The surface covered by this nanobody has two parts: a helix that displays an arginine among several glutamates, and a neighbouring strand with exposed backbone and hydrophobic side chains. It belongs to an NTP transferase domain-containing protein from Thermococcus sp. Nothing here has been assayed: the structures and all effects on binding are a model's predictions.

Target sequence: MAMPKTAVILAAGLGTRMGGKPKGLLKVAGREILYRTMTLLQRNGVERFVIVTNERYAPLYREFLERHGFTAELVINPEPEKGNGHSLHLAKGTVSGKFVLVMSDHVYS

Starting nanobody: QVQLVESGGGSVQAGGSLRLSCAASGQTFRPQIWGWFRQAPGKEREGVAALFSRDGSTYYADSVKGRFTVSLDNAKNTVYLQMNSLKPEDTALYYCAADTRELIPFRRPSIYAYWGQGTQVTVSA

Folding the sequences together gives this model.
Amino acid sequence: MAMPKTAVILAAGLGTRMGGKPKGLLKVAGREILYRTMTLLQRNGVERFVIVTNERYAPLYREFLERHGFTAELVINPEPEKGNGHSLHLAKGTVSGKFVLVMSDHVYS
Amino acid sequence: QVQLVESGGGSVQAGGSLRLSCAASGQTFRPQIWGWFRQAPGKEREGVAALFSRDGSTYYADSVKGRFTVSLDNAKNTVYLQMNSLKPEDTALYYCAADTRELIPFRRPSIYAYWGQGTQVTVSA
Repeated sequence: MAMPKTAVILAAGLGTRMGGKPKGLLKVAGREILYRTMTLLQRNGVERFVIVTNERYAPLYREFLERHGFTAELVINPEPEKGNGHSLHLAKGTVSGKFVLVMSDHVYS
Repeated sequence: QVQLVESGGGSVQAGGSLRLSCAASGQTFRPQIWGWFRQAPGKEREGVAALFSRDGSTYYADSVKGRFTVSLDNAKNTVYLQMNSLKPEDTALYYCAADTRELIPFRRPSIYAYWGQGTQVTVSA
């Protein structure tokens, strides 16, 4: 069965004790965790990214995406405290069909 | 039925000011991102400014930062570009662009689904 062409990245969690940055934008060996995840997904056939974040972190993700030239749709969860289920609900408003669900701060291999 | 209509272009001397407007038609059309682009003769279209409707965040090209200000009137569904301290190198056809999604990279013209026809700005020495 073919890999889905769309990935939904959940990035709305506020996190704690991460130096004021969302965890997915922290660097491991010189590269952001999210950079590595998006690159891996692209190599596996993902063509469309939808990133769900919050108002506090949205400017940081916009800068990250712009700097690296990733094409993505950013969806803002105004109530990040409601958790990942709410973020996923919001993403489904713009995504139809199958997708891969990933966490922005998880290291995938 | 969705249209973006620019206005406010014209000729000014260097140091002058102009205010461009871009009104979006369509009763249910509410852009999440607005972009201003410009194209001088013989050059590629370049991003000048962007505004994200949700949080009012704005971004500017280095060449216009501090001189241009983008703003949004939600009630009129209209974005403005206030251009101060104009220079001859600002001479270009200025375009308004918009999309109902927050698409990144916002400086890339190809991400925007809706475009105006452009308004000419000419700045003489």

Numbering runs sequentially along each chain, without an antibody scheme, and residues belong to the binder unless marked as the target's. Initially, the CDR2 loop gathers around target Arg62, while CDR3 pairs with the backbone of target Ala72 and Leu74 and reaches target Glu66. Each design modifies the template, meaning the best design so far.

## Design 1: CDR3 packing

Problem: What does Leu103→Ile/Pro105→Ser do to the starting nanobody?

Solution: The modelled interface deteriorates sharply, with no reliable placement of the binder. In the template, Leu103 rests on target Glu73, and Pro105 on target Gly69, Phe70 and Thr71. Adding a β-branch and removing proline's rigid ring could each disturb the loop.

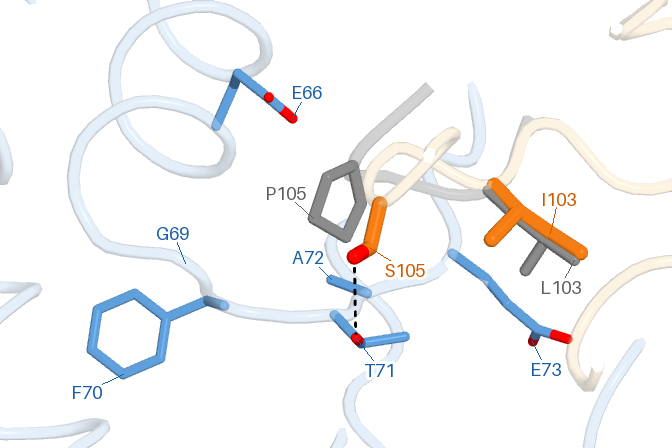
Leu103→Ile/Pro105→Ser near target Gly69, Phe70, Thr71 and Glu73, with old side chains gray, new ones orange and target residues blue. Only one of the repeated predictions is pictured each time, with dashes for its possible hydrogen bonds; some don't hold up in repeat predictions, and the text doesn't count them.

## Design 2: Both loops

Problem: How does Phe52→Leu/Glu102→Gln/Ile104→Met fare?

Solution: It is predicted to be damaging. Leu52 and Met104 keep their predecessors' partners, but neutral Gln102 offers target Arg62 a hydrogen bond in place of a salt bridge. The lost charge is a plausible contributor.

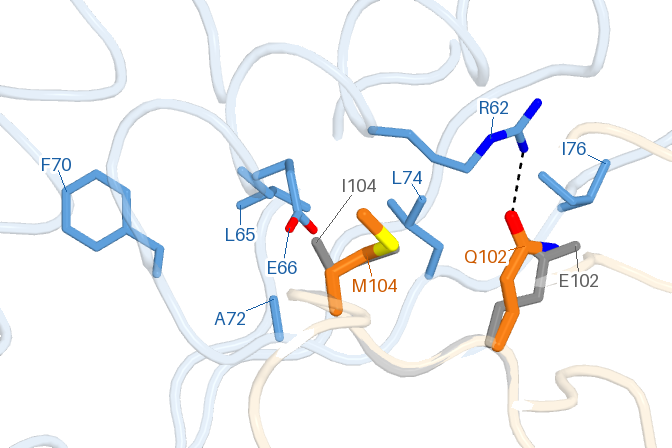
Glu102→Gln/Ile104→Met beside target Arg62, Leu65, Glu66 and Leu74.

## Design 3: Ring size at 52

Problem: What follows from Phe52→Trp?

Solution: The modelled interface deteriorates. Either ring lies against target Arg62, but Ile104 now reaches target Leu74, while Pro105 leaves target Gly69 and Phe70. The bulkier indole may shift how CDR3 sits.

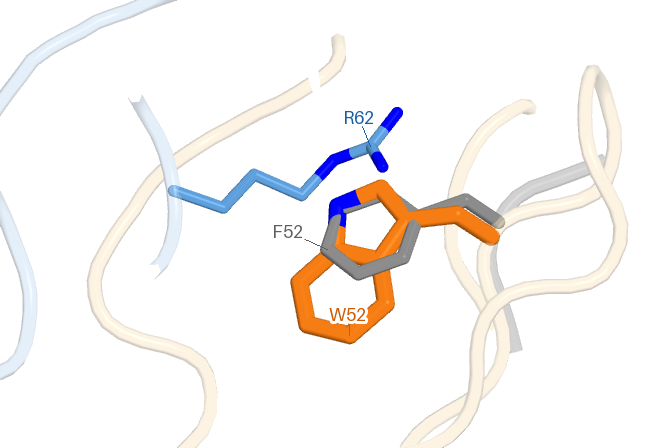
Phe52→Trp beside target Arg62.

## Design 4: Three chemistries

Problem: What is the effect of Phe52→Gln/Arg54→Ser/Glu102→Val?

Solution: The trio is predicted to be severely damaging, and no dependable complex emerges. It removes the ring against target Arg62 and the charges that pair with target Glu55 and Arg62. Their individual costs cannot be separated.

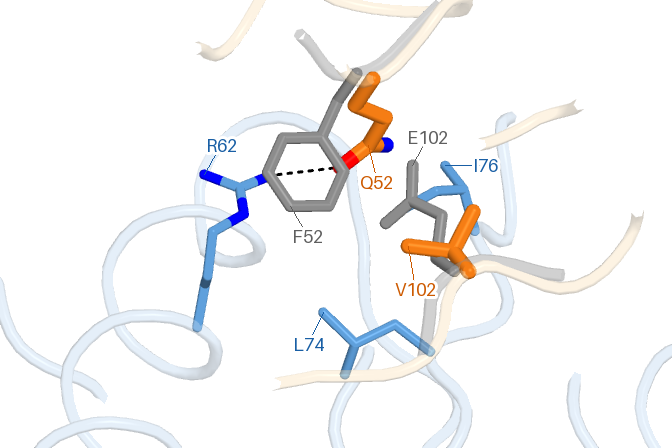
Phe52→Gln/Glu102→Val near target Arg62, Leu74 and Ile76.

## Design 5: CDR2 aromatics

Problem: How does the interface respond to Phe52→Ser/Tyr59→Phe?

Solution: It deteriorates greatly in the model, leaving the binder's position uncertain. Both original rings lean on target Arg62. Serine probably cannot replace that packing, although the missing tyrosine hydroxyl may also matter.

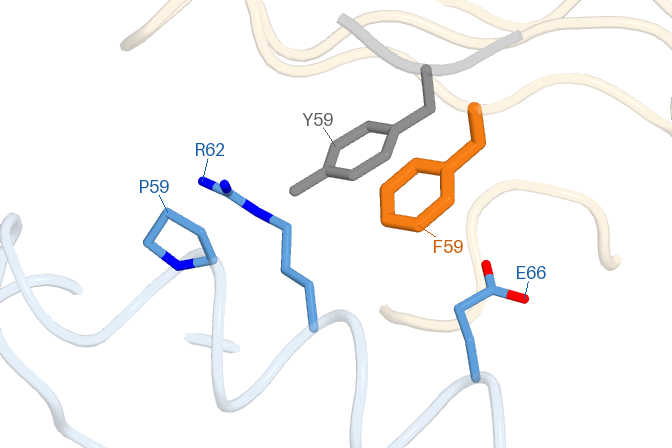
Tyr59→Phe near target Pro59, Arg62 and Glu66.

## Design 6: Acid to amide

Problem: What does Glu102→Gln do alone?

Solution: This substitution is predicted to be damaging. Backbone pairing and packing with target Leu74 survive, but the salt bridge to target Arg62 becomes a hydrogen bond, and Pro105 slips off target Gly69 and Phe70. Since the two side chains are similar in shape, charge appears useful in this template.

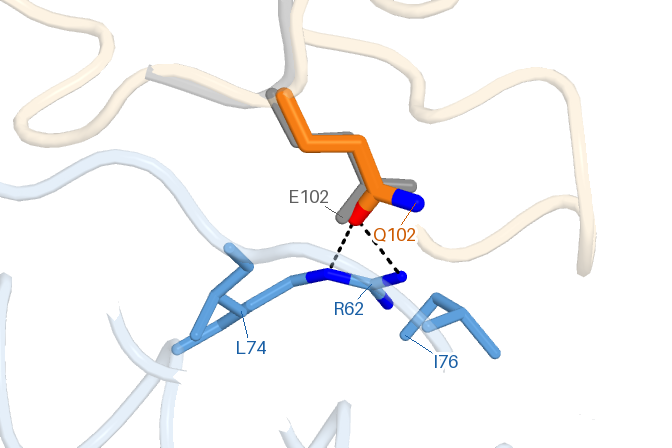
Glu102→Gln beside target Arg62, Leu74 and Ile76.

## Design 7: A ring at 54

Problem: Where does Arg54→Tyr lead?

Solution: The modelled interface improves, and this becomes the template. Arginine forms a salt bridge with target Glu55 and touches target Ile76; tyrosine lies against both. Arg108 also gains a hydrogen bond to the backbone of target Gly69. Removing a positive charge near target Arg62 may outweigh the lost bridge.

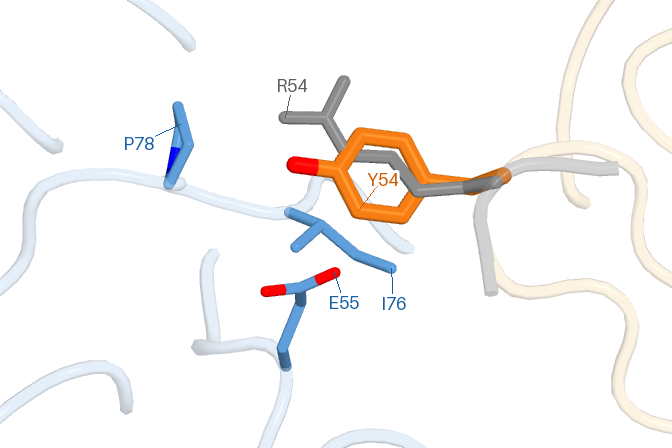
Arg54→Tyr beside target Glu55, Ile76 and Pro78.

## Design 8: A ring at 102

Problem: What happens with Glu102→Tyr?

Solution: The change is predicted to be strongly damaging. Tyrosine keeps the contacts with target Leu74 and adds packing against target Arg62 and Ile76, but trades the salt bridge for a hydrogen bond. Meanwhile, Pro105 loses target Gly69 and Phe70, and Arg107 stops resting on target Glu66. Perhaps this loop accommodates the ring poorly.

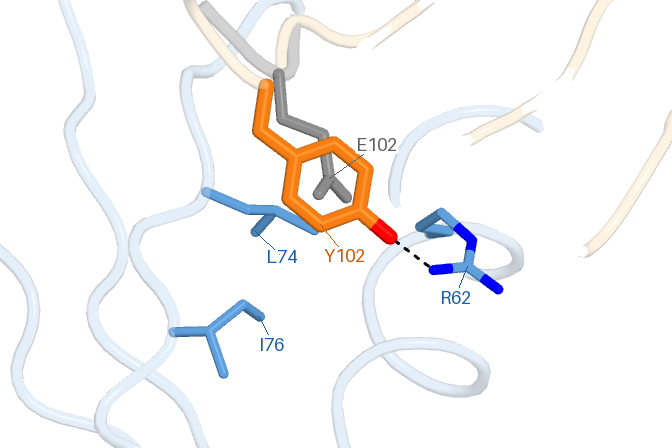
Glu102→Tyr among target Arg62, Leu74 and Ile76.

## Design 9: Tyrosines and glycine

Problem: How does Phe52→Tyr/Glu102→Tyr/Pro105→Gly compare with the template?

Solution: The combination is predicted to be advantageous, and all three substitutions carry forward. Tyr52 stays against target Arg62 and adds a hydrogen bond to target Glu66. Gly105 gives up proline's packing and bonds to that glutamate through its backbone. Tyr102, Ser57 and Tyr59 all hydrogen-bond to target Arg62, and Tyr59 also to target Glu63, although Tyr54 and Phe106 lose packing.

Tyr102 has the same partners as in design 8, so the difference seems to lie in its surroundings: the new hydroxyl at 52, the flexibility at 105, or both.

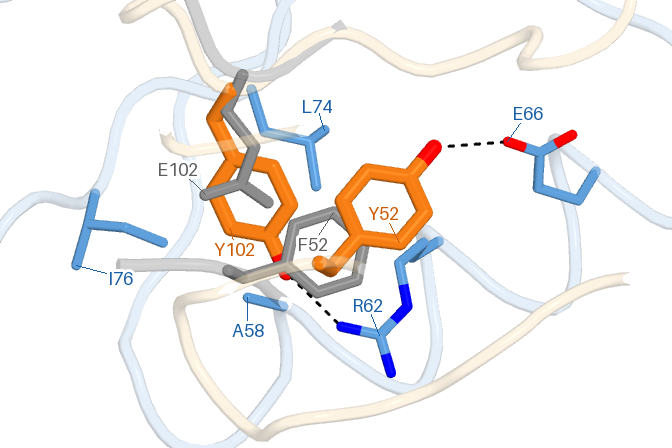
Phe52→Tyr/Glu102→Tyr around target Arg62, Glu66, Leu74 and Ile76.

## Design 10: Two charges

Problem: What comes of Tyr54→Glu/Leu103→Lys?

Solution: The modelled interface improves, giving a new template. Tyr54 only grazes target Glu55, whereas Glu54 forms a salt bridge with target Arg62. Lys103 rests on target Glu73 as leucine does, Arg101 gains a salt bridge to that glutamate, and Phe106 settles back against target Glu66. Better charge matching is a likely reason, though neither substitution is tested alone.

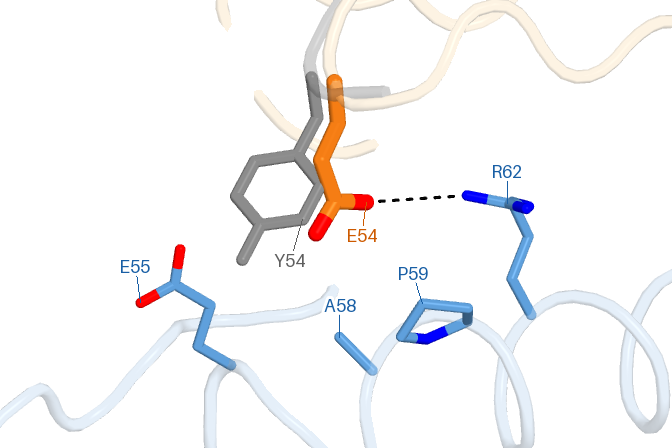
Tyr54→Glu near target Glu55 and Arg62.

## Design 11: Redistributing bulk

Problem: How does Tyr52→Leu/Ile104→Trp turn out?

Solution: It is predicted to be highly damaging, with no trustworthy binding arrangement. Leucine cannot make Tyr52's hydrogen bond to target Glu66. Ile104 nestles among target Arg62, Leu65, Glu66, Ala72 and Leu74, where tryptophan may be too large.

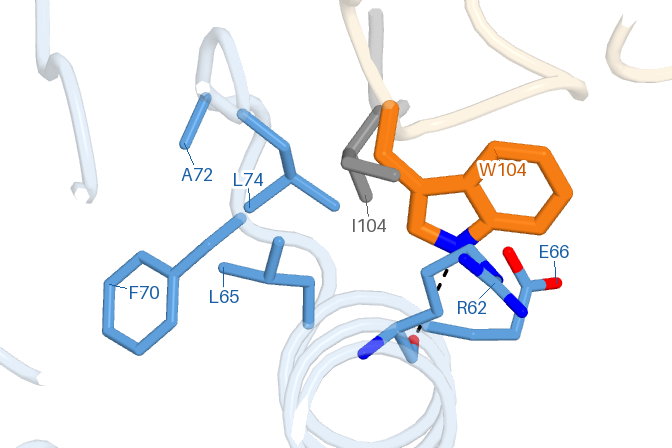
Ile104→Trp among target Arg62, Leu65, Glu66, Ala72 and Leu74.

## Design 12: Smaller polar groups

Problem: What does Tyr59→Asp/Tyr102→Gln bring?

Solution: The modelled interface deteriorates steeply, and the binder cannot be placed reliably. Both tyrosines hydrogen-bond to target Arg62, with Tyr59 covering the helix and Tyr102 the strand. Their rings are now gone, and Asp59 may be repelled by target Glu63 and Glu66.

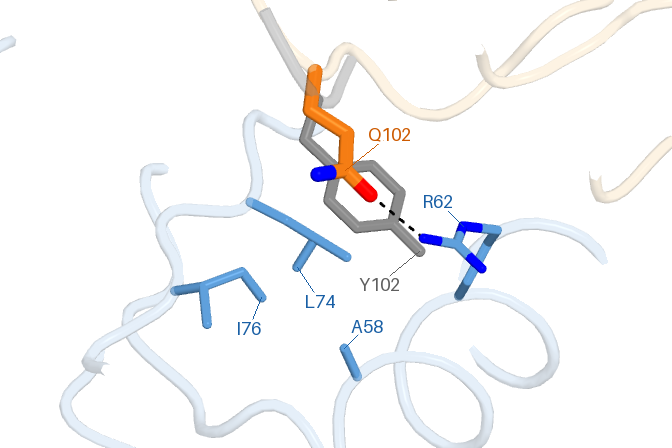
Tyr102→Gln near target Arg62, Leu74 and Ile76.

## Design 13: Position 55

Problem: What is the result of Asp55→Trp?

Solution: This single substitution is predicted to be severely damaging. It removes a salt bridge to target Arg62 and introduces a bulky ring. Without a credible structure, lost charge cannot be distinguished from crowding.

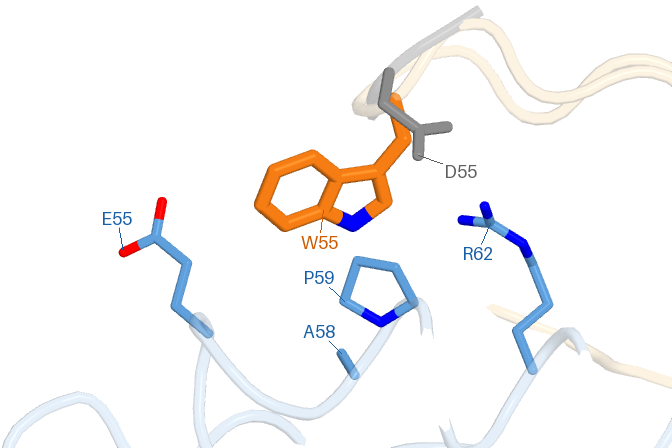
Asp55→Trp, laid onto the template's pose, near target Glu55, Pro59 and Arg62.

## Design 14: A charge at 106

Problem: How does Phe106→Arg affect the complex?

Solution: The modelled interface deteriorates sharply. Arginine makes a salt bridge with target Glu66, replacing phenylalanine's packing and backbone hydrogen bond. Tyr52 loses its bond to that glutamate, Ser57 and Tyr59 lose theirs to target Arg62, and Glu54 approaches the like-charged target Glu55. One new charge pair apparently cannot repay a disrupted network.

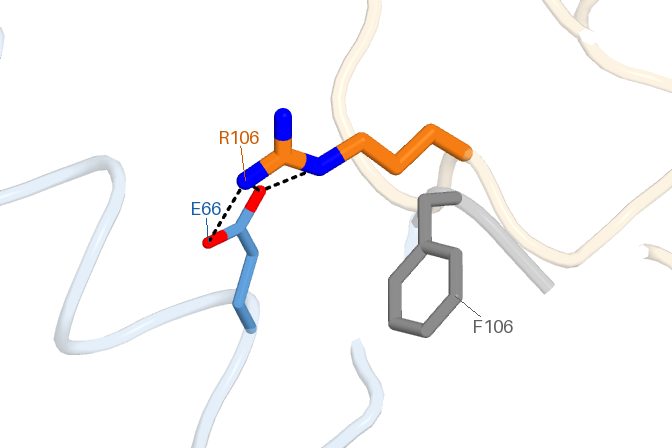
Phe106→Arg beside target Glu66.

## Design 15: Three tyrosines

Problem: What happens under Ser57→Tyr/Gly105→Tyr/Phe106→Tyr?

Solution: The set is predicted to be very damaging, leaving the docking unresolved. In the template, Ser57 bonds to target Arg62, and the backbones of Gly105 and Phe106 to target Glu66. Rings at the two small positions could crowd these contacts.

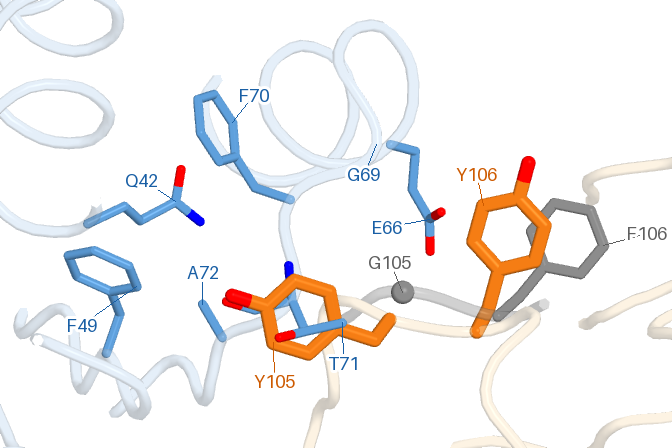
Gly105→Tyr/Phe106→Tyr, laid onto the template's pose, near target Glu66, Gly69 and Phe70.

## Design 16: A hydroxyl at 106

Problem: What about Phe106→Tyr by itself?

Solution: It is predicted to be tolerated, performing about like the template, which stays. Tyrosine preserves the packing and backbone bond with target Glu66. This points toward position 57, position 105 or the combination as the trouble in design 15.

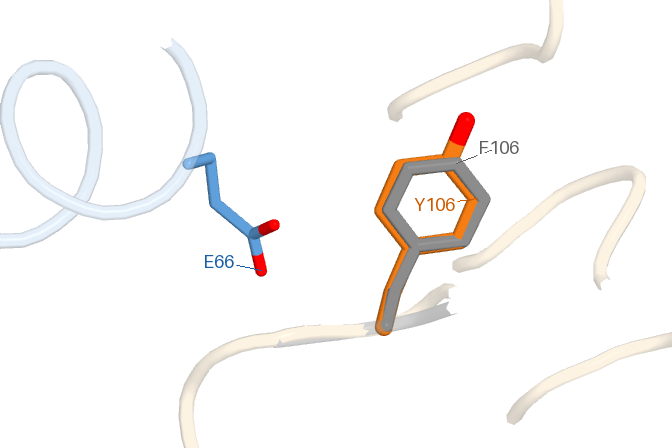
Phe106→Tyr beside target Glu66.

## Design 17: Glycine at 57

Problem: How does Ser57→Gly fare?

Solution: The modelled interface holds about level, and the template is retained. Glycine loses the hydrogen bond to target Arg62 and scarcely reaches it. That bond seems dispensable, perhaps because the arginine has other partners.

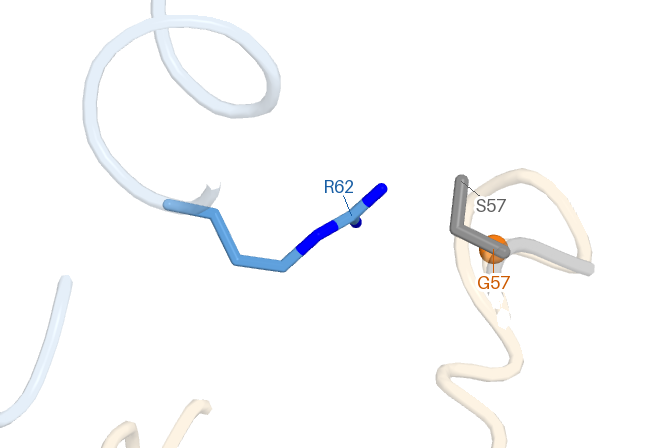
Ser57→Gly beside target Arg62.

## Design 18: Valine at 102

Problem: What does Tyr102→Val do?

Solution: The modelled interface deteriorates greatly. Valine keeps the backbone bond and packing with target Leu74 but reaches neither target Arg62 nor Ile76. Ser57 and Tyr59 also lose their hydrogen bonds to the helix. Tyrosine's span from strand to helix appears to support its neighbours.

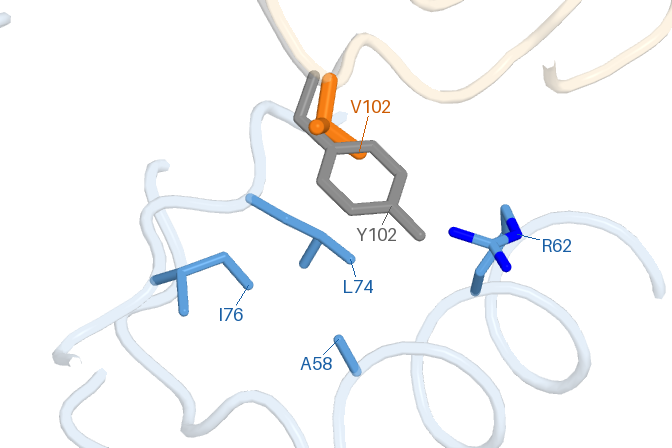
Tyr102→Val near target Arg62, Leu74 and Ile76.

## What the target wants

The best overall is design 10, whose interface is confidently modelled and greatly improved over the start. It carries Phe52→Tyr/Arg54→Glu/Glu102→Tyr/Leu103→Lys/Pro105→Gly.

Final sequence: QVQLVESGGGSVQAGGSLRLSCAASGQTFRPQIWGWFRQAPGKEREGVAALYSEDGSTYYADSVKGRFTVSLDNAKNTVYLQMNSLKPEDTALYYCAADTRYKIGFRRPSIYAYWGQGTQVTVSA

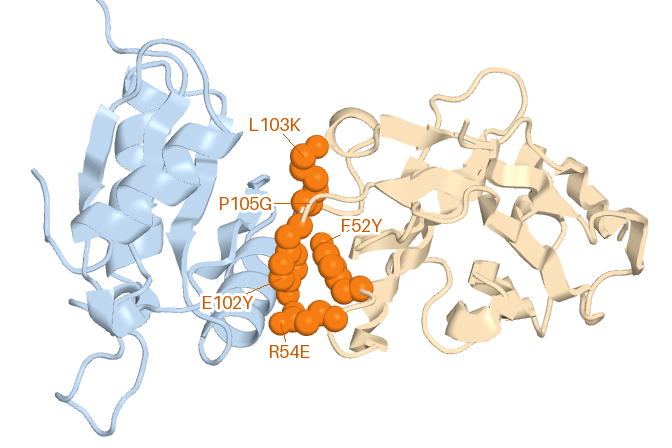
The final complex, with the target pale blue, the binder pale orange and side chains that differ from the start as orange spheres.

On the helix, the predictions favor surrounding target Arg62 with acids at binder positions 54 and 55 and tyrosines at 52 and 59, whose hydroxyls can also engage target Glu66 and Glu63. Beside target Glu66, they favor glycine at 105 and phenylalanine or tyrosine at 106.

Along the strand, they favor backbone hydrogen bonds from 102 and 104, with Ile104 tucked against the helix and Arg101 and Lys103 beside target Glu73. Position 102 should also reach target Arg62: glutamate serves in the starting context, while tyrosine is favored only in designs that also carry Tyr52 and Gly105.

The predictions argue against tryptophan at 52 or 55, arginine at 106, and valine or glutamine at 102. Large rings at 57, 104 and 105 also look risky, though that evidence comes only from combined substitutions.